Fitting a nanobody to shikimate kinase

The starting design is a 114-residue nanobody set against shikimate kinase from Flavobacteriia. Every structure here is computed, and each verdict on binding is a prediction drawn from the modelled interface, not a measurement.

Target sequence: MKKIVLVGYMGSGKSHIGQLLSKMLHLHYLDLDDVIENHENKSIKNIFETQGEIYFRKIEHQILNELMQNANDMVLSLGGGTPCYYDNYHWLENPKIQSIYLEASVATLFERLQTQKAKRPILAPLSDDEMSSFIAKHLFERNEFYRKSQHIVSVNQKTPEQIVQEILLLLA

Starting nanobody: QVQLVESGGGLVQVGGSLRLSCVVSGSFSPLSWMGWYRQAPGKRREMVADILSGFVTEYAGSVKGRFTISRDNAKKTSYLQMNNVKPEDTGVYYCRLSNKKEYWGQGTQVTVSS

A model of the two together, with the target as the first chain:
Amino acid sequence: MKKIVLVGYMGSGKSHIGQLLSKMLHLHYLDLDDVIENHENKSIKNIFETQGEIYFRKIEHQILNELMQNANDMVLSLGGGTPCYYDNYHWLENPKIQSIYLEASVATLFERLQTQKAKRPILAPLSDDEMSSFIAKHLFERNEFYRKSQHIVSVNQKTPEQIVQEILLLLA
Amino acid sequence: QVQLVESGGGLVQVGGSLRLSCVVSGSFSPLSWMGWYRQAPGKRREMVADILSGFVTEYAGSVKGRFTISRDNAKKTSYLQMNNVKPEDTGVYYCRLSNKKEYWGQGTQVTVSS
Repeated sequence: MKKIVLVGYMGSGKSHIGQLLSKMLHLHYLDLDDVIENHENKSIKNIFETQGEIYFRKIEHQILNELMQNANDMVLSLGGGTPCYYDNYHWLENPKIQSIYLEASVATLFERLQTQKAKRPILAPLSDDEMSSFIAKHLFERNEFYRKSQHIVSVNQKTPEQIVQEILLLLA
Repeated sequence: QVQLVESGGGLVQVGGSLRLSCVVSGSFSPLSWMGWYRQAPGKRREMVADILSGFVTEYAGSVKGRFTISRDNAKKTSYLQMNNVKPEDTGVYYCRLSNKKEYWGQGTQVTVSS
């Protein structure tokens, strides 16, 4: 069994799909941000505020490398920005890793993030048009890295169960 | 060279408690997985508990609520606190470390008597 890595934009469902998939495969599920917070004994917000983004991306890179080199199999979800920094995207191309991009259209992401808008400071002040444009631009900048994944699975108009079954067929 | 040394095994009465320890010598990372496995006579080795850094990643269903895994990264040590032990907990307990490779200890016998 290989390592399974989930990538995608915020709102793509990485955590929910990862938890379901890991349960079906009897693998440990990890969220990279949770591992970083545990390792640093600080929230990601606090890390950014006290030590800055450059520090965060460095420890993110180091921790990702240790996890990917571990002998254990796992389902690991990455942060939305993780693939875009350092050479982290190389893990998505590694034949020993089963990387899956959970691809959502701008429309799907807008719909899902709209219900969370007030809870996300970067989105809260935006009008609907501004939010859609922000998502489209931000996703465009990141898409090159996500598409280095070995598998691309659309989440549009699918239930979590359908998405998990599609992934299981791809991994078989 | 990485070596794992278990200690704390022995005889314990049903319902009693026992604490196992595993000390790692050699290469160690806080991001290594540490775990405890056990093997009863005539059965396959089974996972009991796993821990990554400061959080537990799994317990076997048969030990949930009774056993607690922990670790002290500064001492390169993993602990398994066994409470309210049952006859089916009898077996050889092995410490496991996973980093770039998988390492095992030689095992420590736990025998639960009535």

Numbering runs sequentially along each chain, without an antibody scheme. In the binder's CDR1 loop, Ser29 hydrogen bonds to target Glu66, Leu31 rests against the target's helices, and Trp33 spans a patch of strand and loop. CDR2 reaches from target His28, held by binder Asp50, to target Val35 and Asn38, covered by binder Phe55. CDR3 follows target residues 69 to 72, with binder Arg96, Ser98 and Asn99 supplying hydrogen bonds. This design is the current lead until a candidate surpasses it.

Problem: What does W33G do in CDR1?

Solution: Predicted affinity falls. Tryptophan lies against target His28, Leu30, Asn70, Asn72 and Met74, whereas glycine only grazes Asn72. CDR2 gains some packing but loses its hydrogen bonds to target Asn38, and apparently cannot make up for the missing ring.

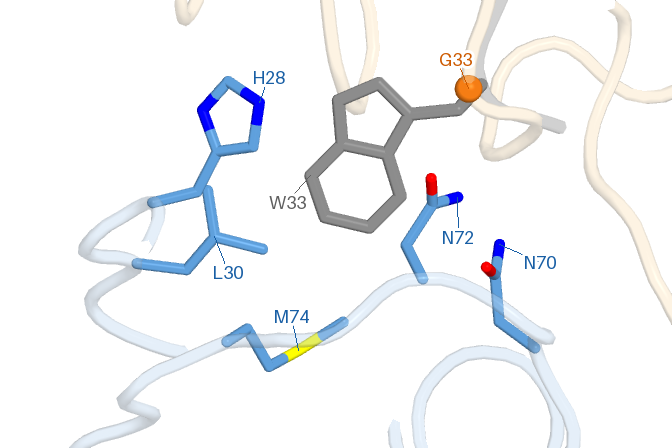
W33G is shown with the old side chain in gray, the new residue in orange, and target His28, Leu30, Asn70, Asn72 and Met74 in blue. Dashes in these pictures mark polar contacts in a single prediction; a bond that most other predictions lack is treated as absent in the text.

Problem: How do S53Y and K101V fare together?

Solution: Predicted affinity is much lower. Binder position 53 trades a hydrogen bond to target Asn38 for packing against Leu30 and Leu67. Its neighbours Gly54 and Phe55 lose contacts too, suggesting that tyrosine disturbs the loop. Binder position 101 stays marginal, though its share is not isolated.

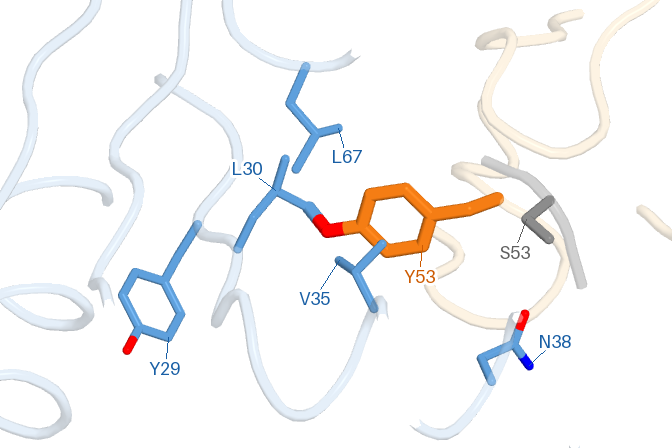
S53Y is shown with target Leu30, Val35, Asn38 and Leu67.

Problem: What happens with L31E and S98D?

Solution: Predicted affinity decreases sharply. In the lead, Leu31 touches target His39, Ile63 and Glu66, while binder Ser98 hydrogen bonds to target Asn70 and Asn72. The candidate cannot be placed reliably, so its contacts are unknown. Acidic groups may be costly to bury at these sites.

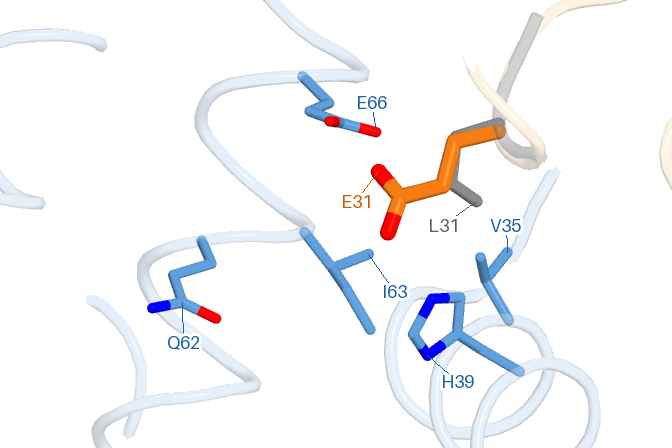
L31E is overlaid on the earlier pose, near target His39, Ile63 and Glu66.

Problem: What comes of D50Y in CDR2?

Solution: The candidate is a poorer predicted binder. Like aspartate, tyrosine touches and hydrogen bonds to target His28. However, binder Trp33, Phe55 and Glu58 lose contact with target Met74, Leu30 and His28, respectively, so the ring may crowd its surroundings.

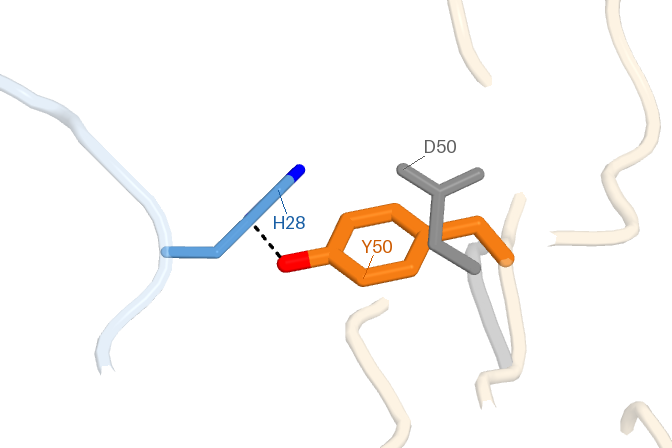
D50Y appears beside target His28.

Problem: What if L31R, D50N and T57S are combined?

Solution: Predicted affinity falls steeply, and no dependable pose emerges. The substitutions alter both the leucine on the target's helices and residues that meet target His28. Arginine may suit the partly nonpolar helical patch poorly, but no single substitution can be blamed.

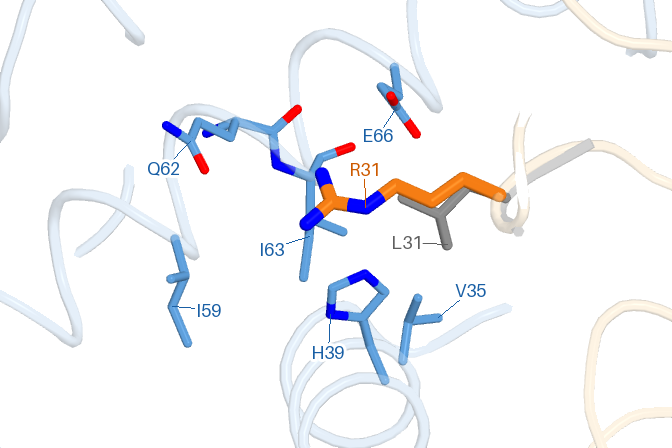
L31R is superimposed on the earlier pose, among target Val35, His39, Ile63 and Glu66.

Problem: How does L31V do alongside D50Y?

Solution: This is a much poorer predicted binder. The shorter valine still meets target Ile63 and Glu66 but leaves His39 to binder Pro30. Binder Tyr50 holds target His28, while binder Trp33 loses target Leu30 and Met74. The decline exceeds that of D50Y alone, suggesting that leucine's reach matters.

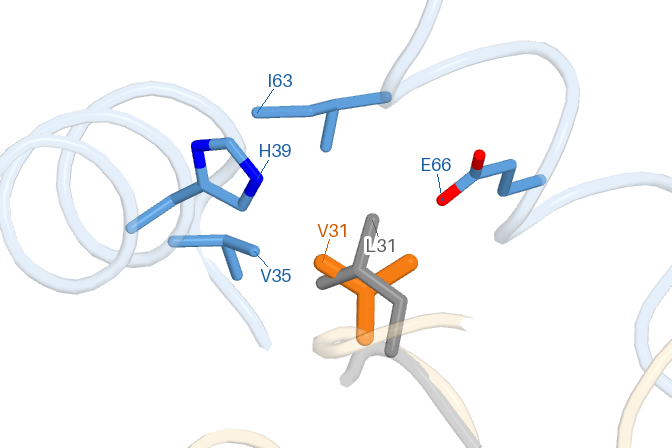
L31V is drawn with target Val35, His39, Ile63 and Glu66.

Problem: What follows from E58Y and N99D?

Solution: Predicted affinity rises, and this candidate becomes the current lead. Binder Tyr58 stays against target His28 and adds a hydrogen bond to the backbone of target Tyr29. Binder Asp99 keeps the backbone-to-backbone bond with target Ala71, which needs no particular side chain. Binder Val56 also gains target Leu30. These gains plausibly outweigh the lost bonds to target Asn38 and contact with Met74, although neither substitution is tested alone.

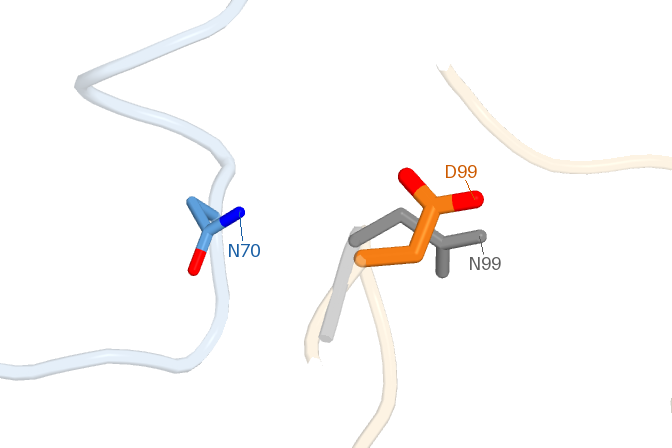
N99D is shown near target Asn70.

Problem: What does D50Y do with Tyr58 in place?

Solution: Predicted affinity is far lower. Binder Tyr50 touches target His28 without hydrogen bonding to it, and binder Tyr58 loses its bond to target Tyr29. Other CDR2 contacts form, but the tyrosines may be competing for room.

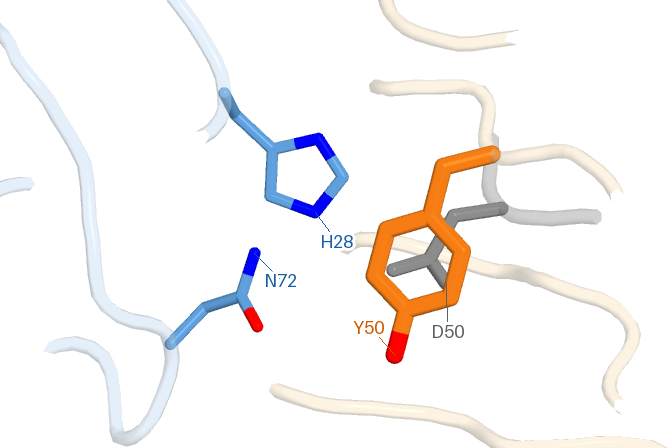
D50Y is drawn with target His28 and Asn72.

Problem: How does the lead respond to S29M, L52S and D99V?

Solution: There is a large decrease in predicted affinity. The original residues meet target Glu66, Leu30 and Ala71, respectively, and the candidate has no trustworthy pose. Losing serine's hydroxyl and leucine's nonpolar bulk could each contribute.

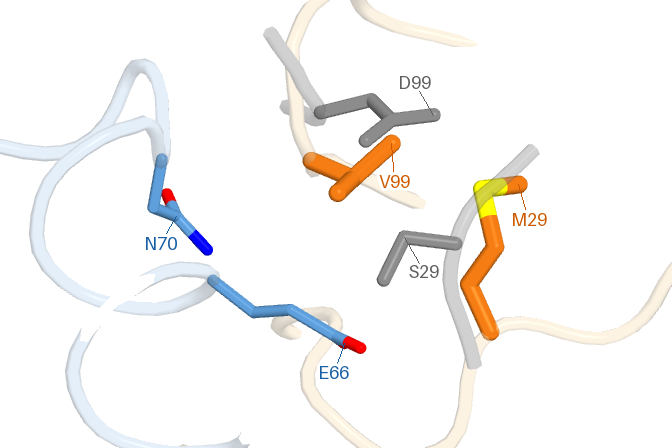
D99V and S29M appear with target Glu66 and Asn70.

Problem: What is the effect of D50T?

Solution: Predicted affinity falls a long way. Threonine keeps a hydrogen bond to target His28 but no longer nestles against it. Aspartate's shape and charge may suit the histidine better, though so small a contact change does not fully explain the drop.

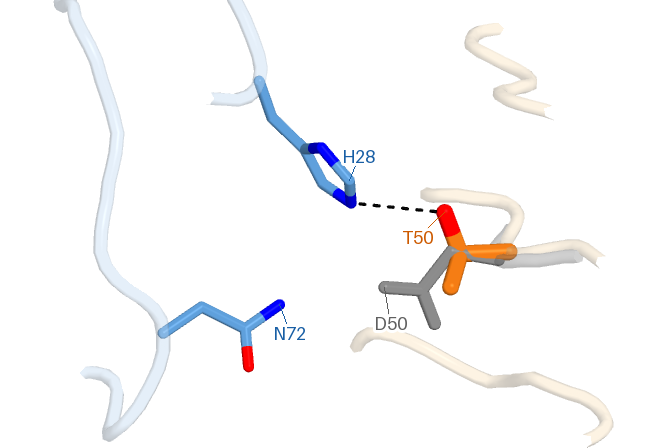
D50T is shown beside target His28 and Asn72.

Problem: Where does Y58L leave the design?

Solution: Predicted affinity is lower. Leucine still touches target His28 but has no hydroxyl to offer the Tyr29 backbone. A new bond from binder Asp50 to target Asn72 does not compensate, which supports a role for the tyrosine's polar tip.

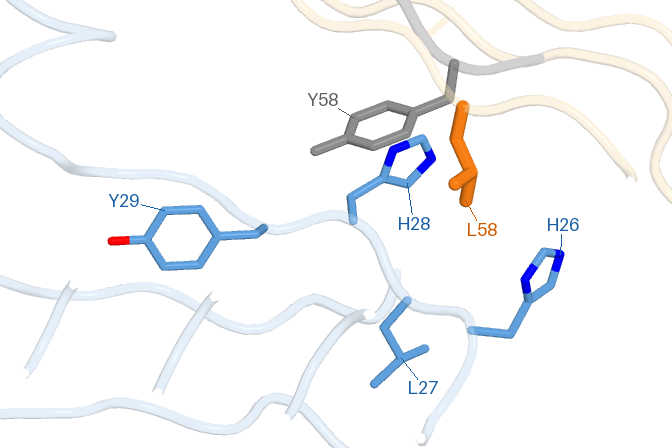
Y58L appears with target His26, Leu27, His28 and Tyr29.

Problem: What do L31H, D50N and E102K do together?

Solution: They make a far poorer predicted binder, with no reliable placement. Binder Glu102 only skims target Ala71 in the lead, so replacing the more engaged binder residues Leu31 and Asp50 seems the likelier cause, although the effects cannot be separated.

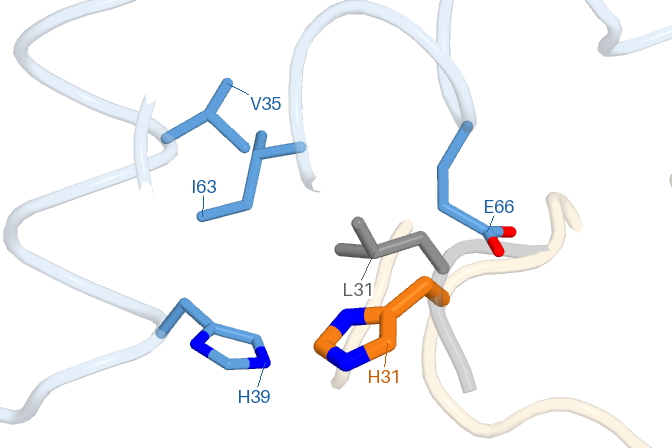
L31H is laid over the earlier pose, near target Val35, His39, Ile63 and Glu66.

Problem: What about F55N with E102Y?

Solution: Predicted affinity decreases greatly, and the nanobody sits differently. Phenylalanine covers target Val35 and Asn38, whereas asparagine scarcely reaches His39. Binder Tyr102 now touches and hydrogen bonds to target His28. Removing a ring from one loop and adding one to another may encourage the shift.

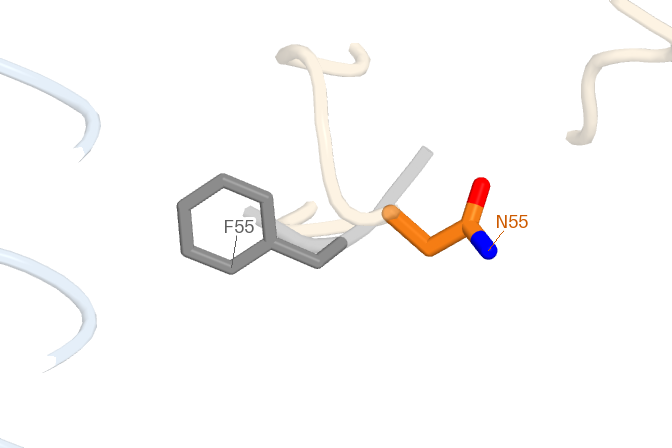
F55N is shown with the old binder laid onto the new pose and no target residue near enough to draw.

Problem: What does W33F do in CDR1?

Solution: Predicted affinity increases, making this the current lead. Phenylalanine retains target His28 and Asn72, gives up Leu30, and recovers Asn70 and Met74. Binder Leu31 gains target Val35 and Leu67, and binder Asp50 bonds to target Asn72. The smaller ring may let the interface settle while still filling space that glycine leaves empty.

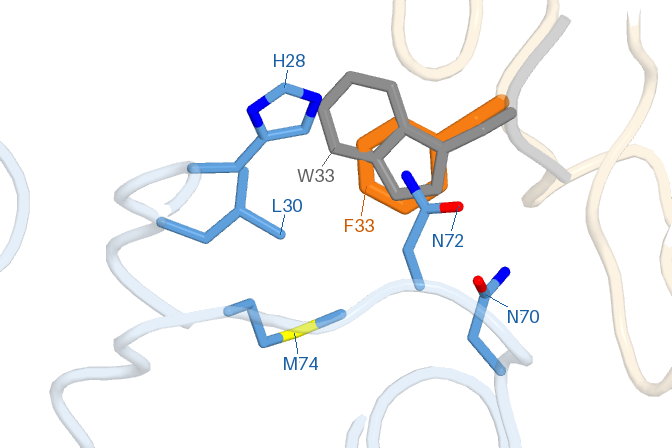
W33F is drawn among target His28, Leu30, Asn70, Asn72 and Met74.

Problem: How do S53G, V56Q and K100R fare?

Solution: Predicted affinity is higher, and all three carry forward. Binder Gln56 exchanges contact with target Leu30 for a hydrogen bond to the Tyr29 backbone, while binder Phe33 picks up that leucine. Binder Arg100 hydrogen bonds to target Gln69, which lysine only leaned on. Binder position 53 has no stable contact before or after. The added bonds are a plausible explanation, but credit belongs to the set.

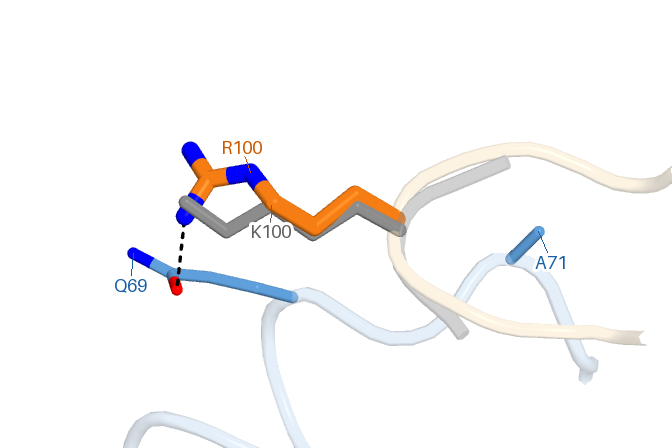
K100R appears with target Gln69 and Ala71.

Problem: What results from S32A, F55L and R96W?

Solution: Predicted affinity falls sharply. Binder Trp96 rests on target Asn72 without arginine's hydrogen bond, and binder Leu55 meets target Asp34 in place of Val35 while keeping Asn38. Binder position 32 loses a faint contact with target Asn70. Although binder Gly53 gains a bond to target Asn38, binder Gln56 and Ser98 lose bonds to target Tyr29 and Asn72, so a weakened polar network probably contributes.

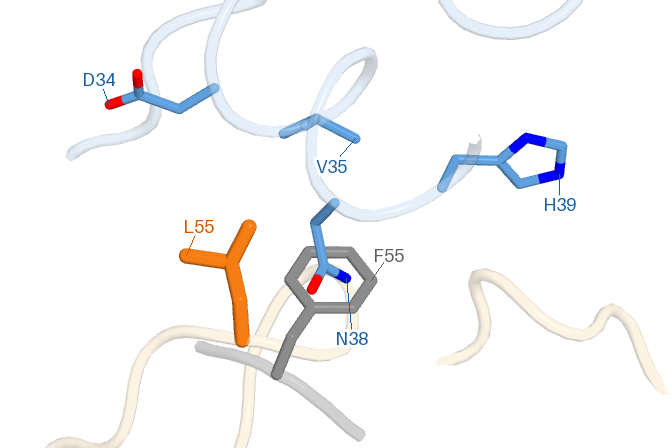
F55L is shown with target Asp34, Val35, Asn38 and His39.

Problem: What happens when S29D accompanies F55L?

Solution: Predicted affinity decreases. Binder Asp29 replaces a hydrogen bond to target Glu66 with a nearby negative charge, which probably repels it. Binder Leu55 loses target Val35 and only brushes Asn38. Either change could be responsible, and a new salt bridge from binder Arg100 to target Glu66 does not offset the loss.

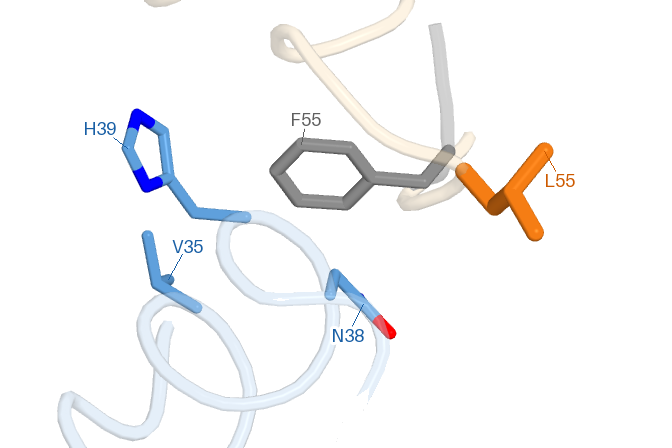
F55L is drawn near target Val35, Asn38 and His39.

The best design overall carries W33F, S53G, V56Q, E58Y, N99D and K100R. It is a far better predicted binder than the starting nanobody, and its interface is modelled with confidence.

Final nanobody: QVQLVESGGGLVQVGGSLRLSCVVSGSFSPLSFMGWYRQAPGKRREMVADILGGFQTYYAGSVKGRFTISRDNAKKTSYLQMNNVKPEDTGVYYCRLSDRKEYWGQGTQVTVSS

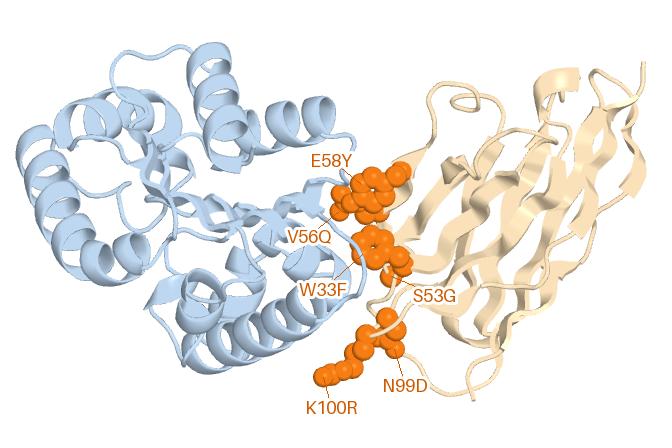
The whole final complex shows the target in pale blue, the binder in pale orange, and side chains that differ from the start as orange spheres.

Against this target, the predictions favor well-sized nonpolar side chains at the heart of the interface. Binder Leu31 fits target Val35, Ile63 and Leu67, and binder Phe33 spans target His28, Leu30, Asn70, Asn72 and Met74. Binder Leu52 and Phe55 together cover target Leu30, Val35 and Asn38.

Around that core, they favor hydrogen-bonding groups: binder Asp50 for target His28, binder Gln56 and Tyr58 for the backbone of target Tyr29, and binder Ser29 for target Glu66. In CDR3, Arg96, Ser98, Arg100 and the backbone of Asp99 hold target residues 69 to 72.

The predictions argue against emptying binder position 33, putting tyrosine or threonine at 50, or using leucine at 58. More tentatively, since these substitutions come in combinations, they discourage charged or polar residues at 31, bulk at 53, and replacing Phe55 or Arg96. Negative charge near target Glu66 depends on context: the best design accommodates it at binder position 99, but at 29 the favored residue remains a small, neutral hydrogen-bond donor.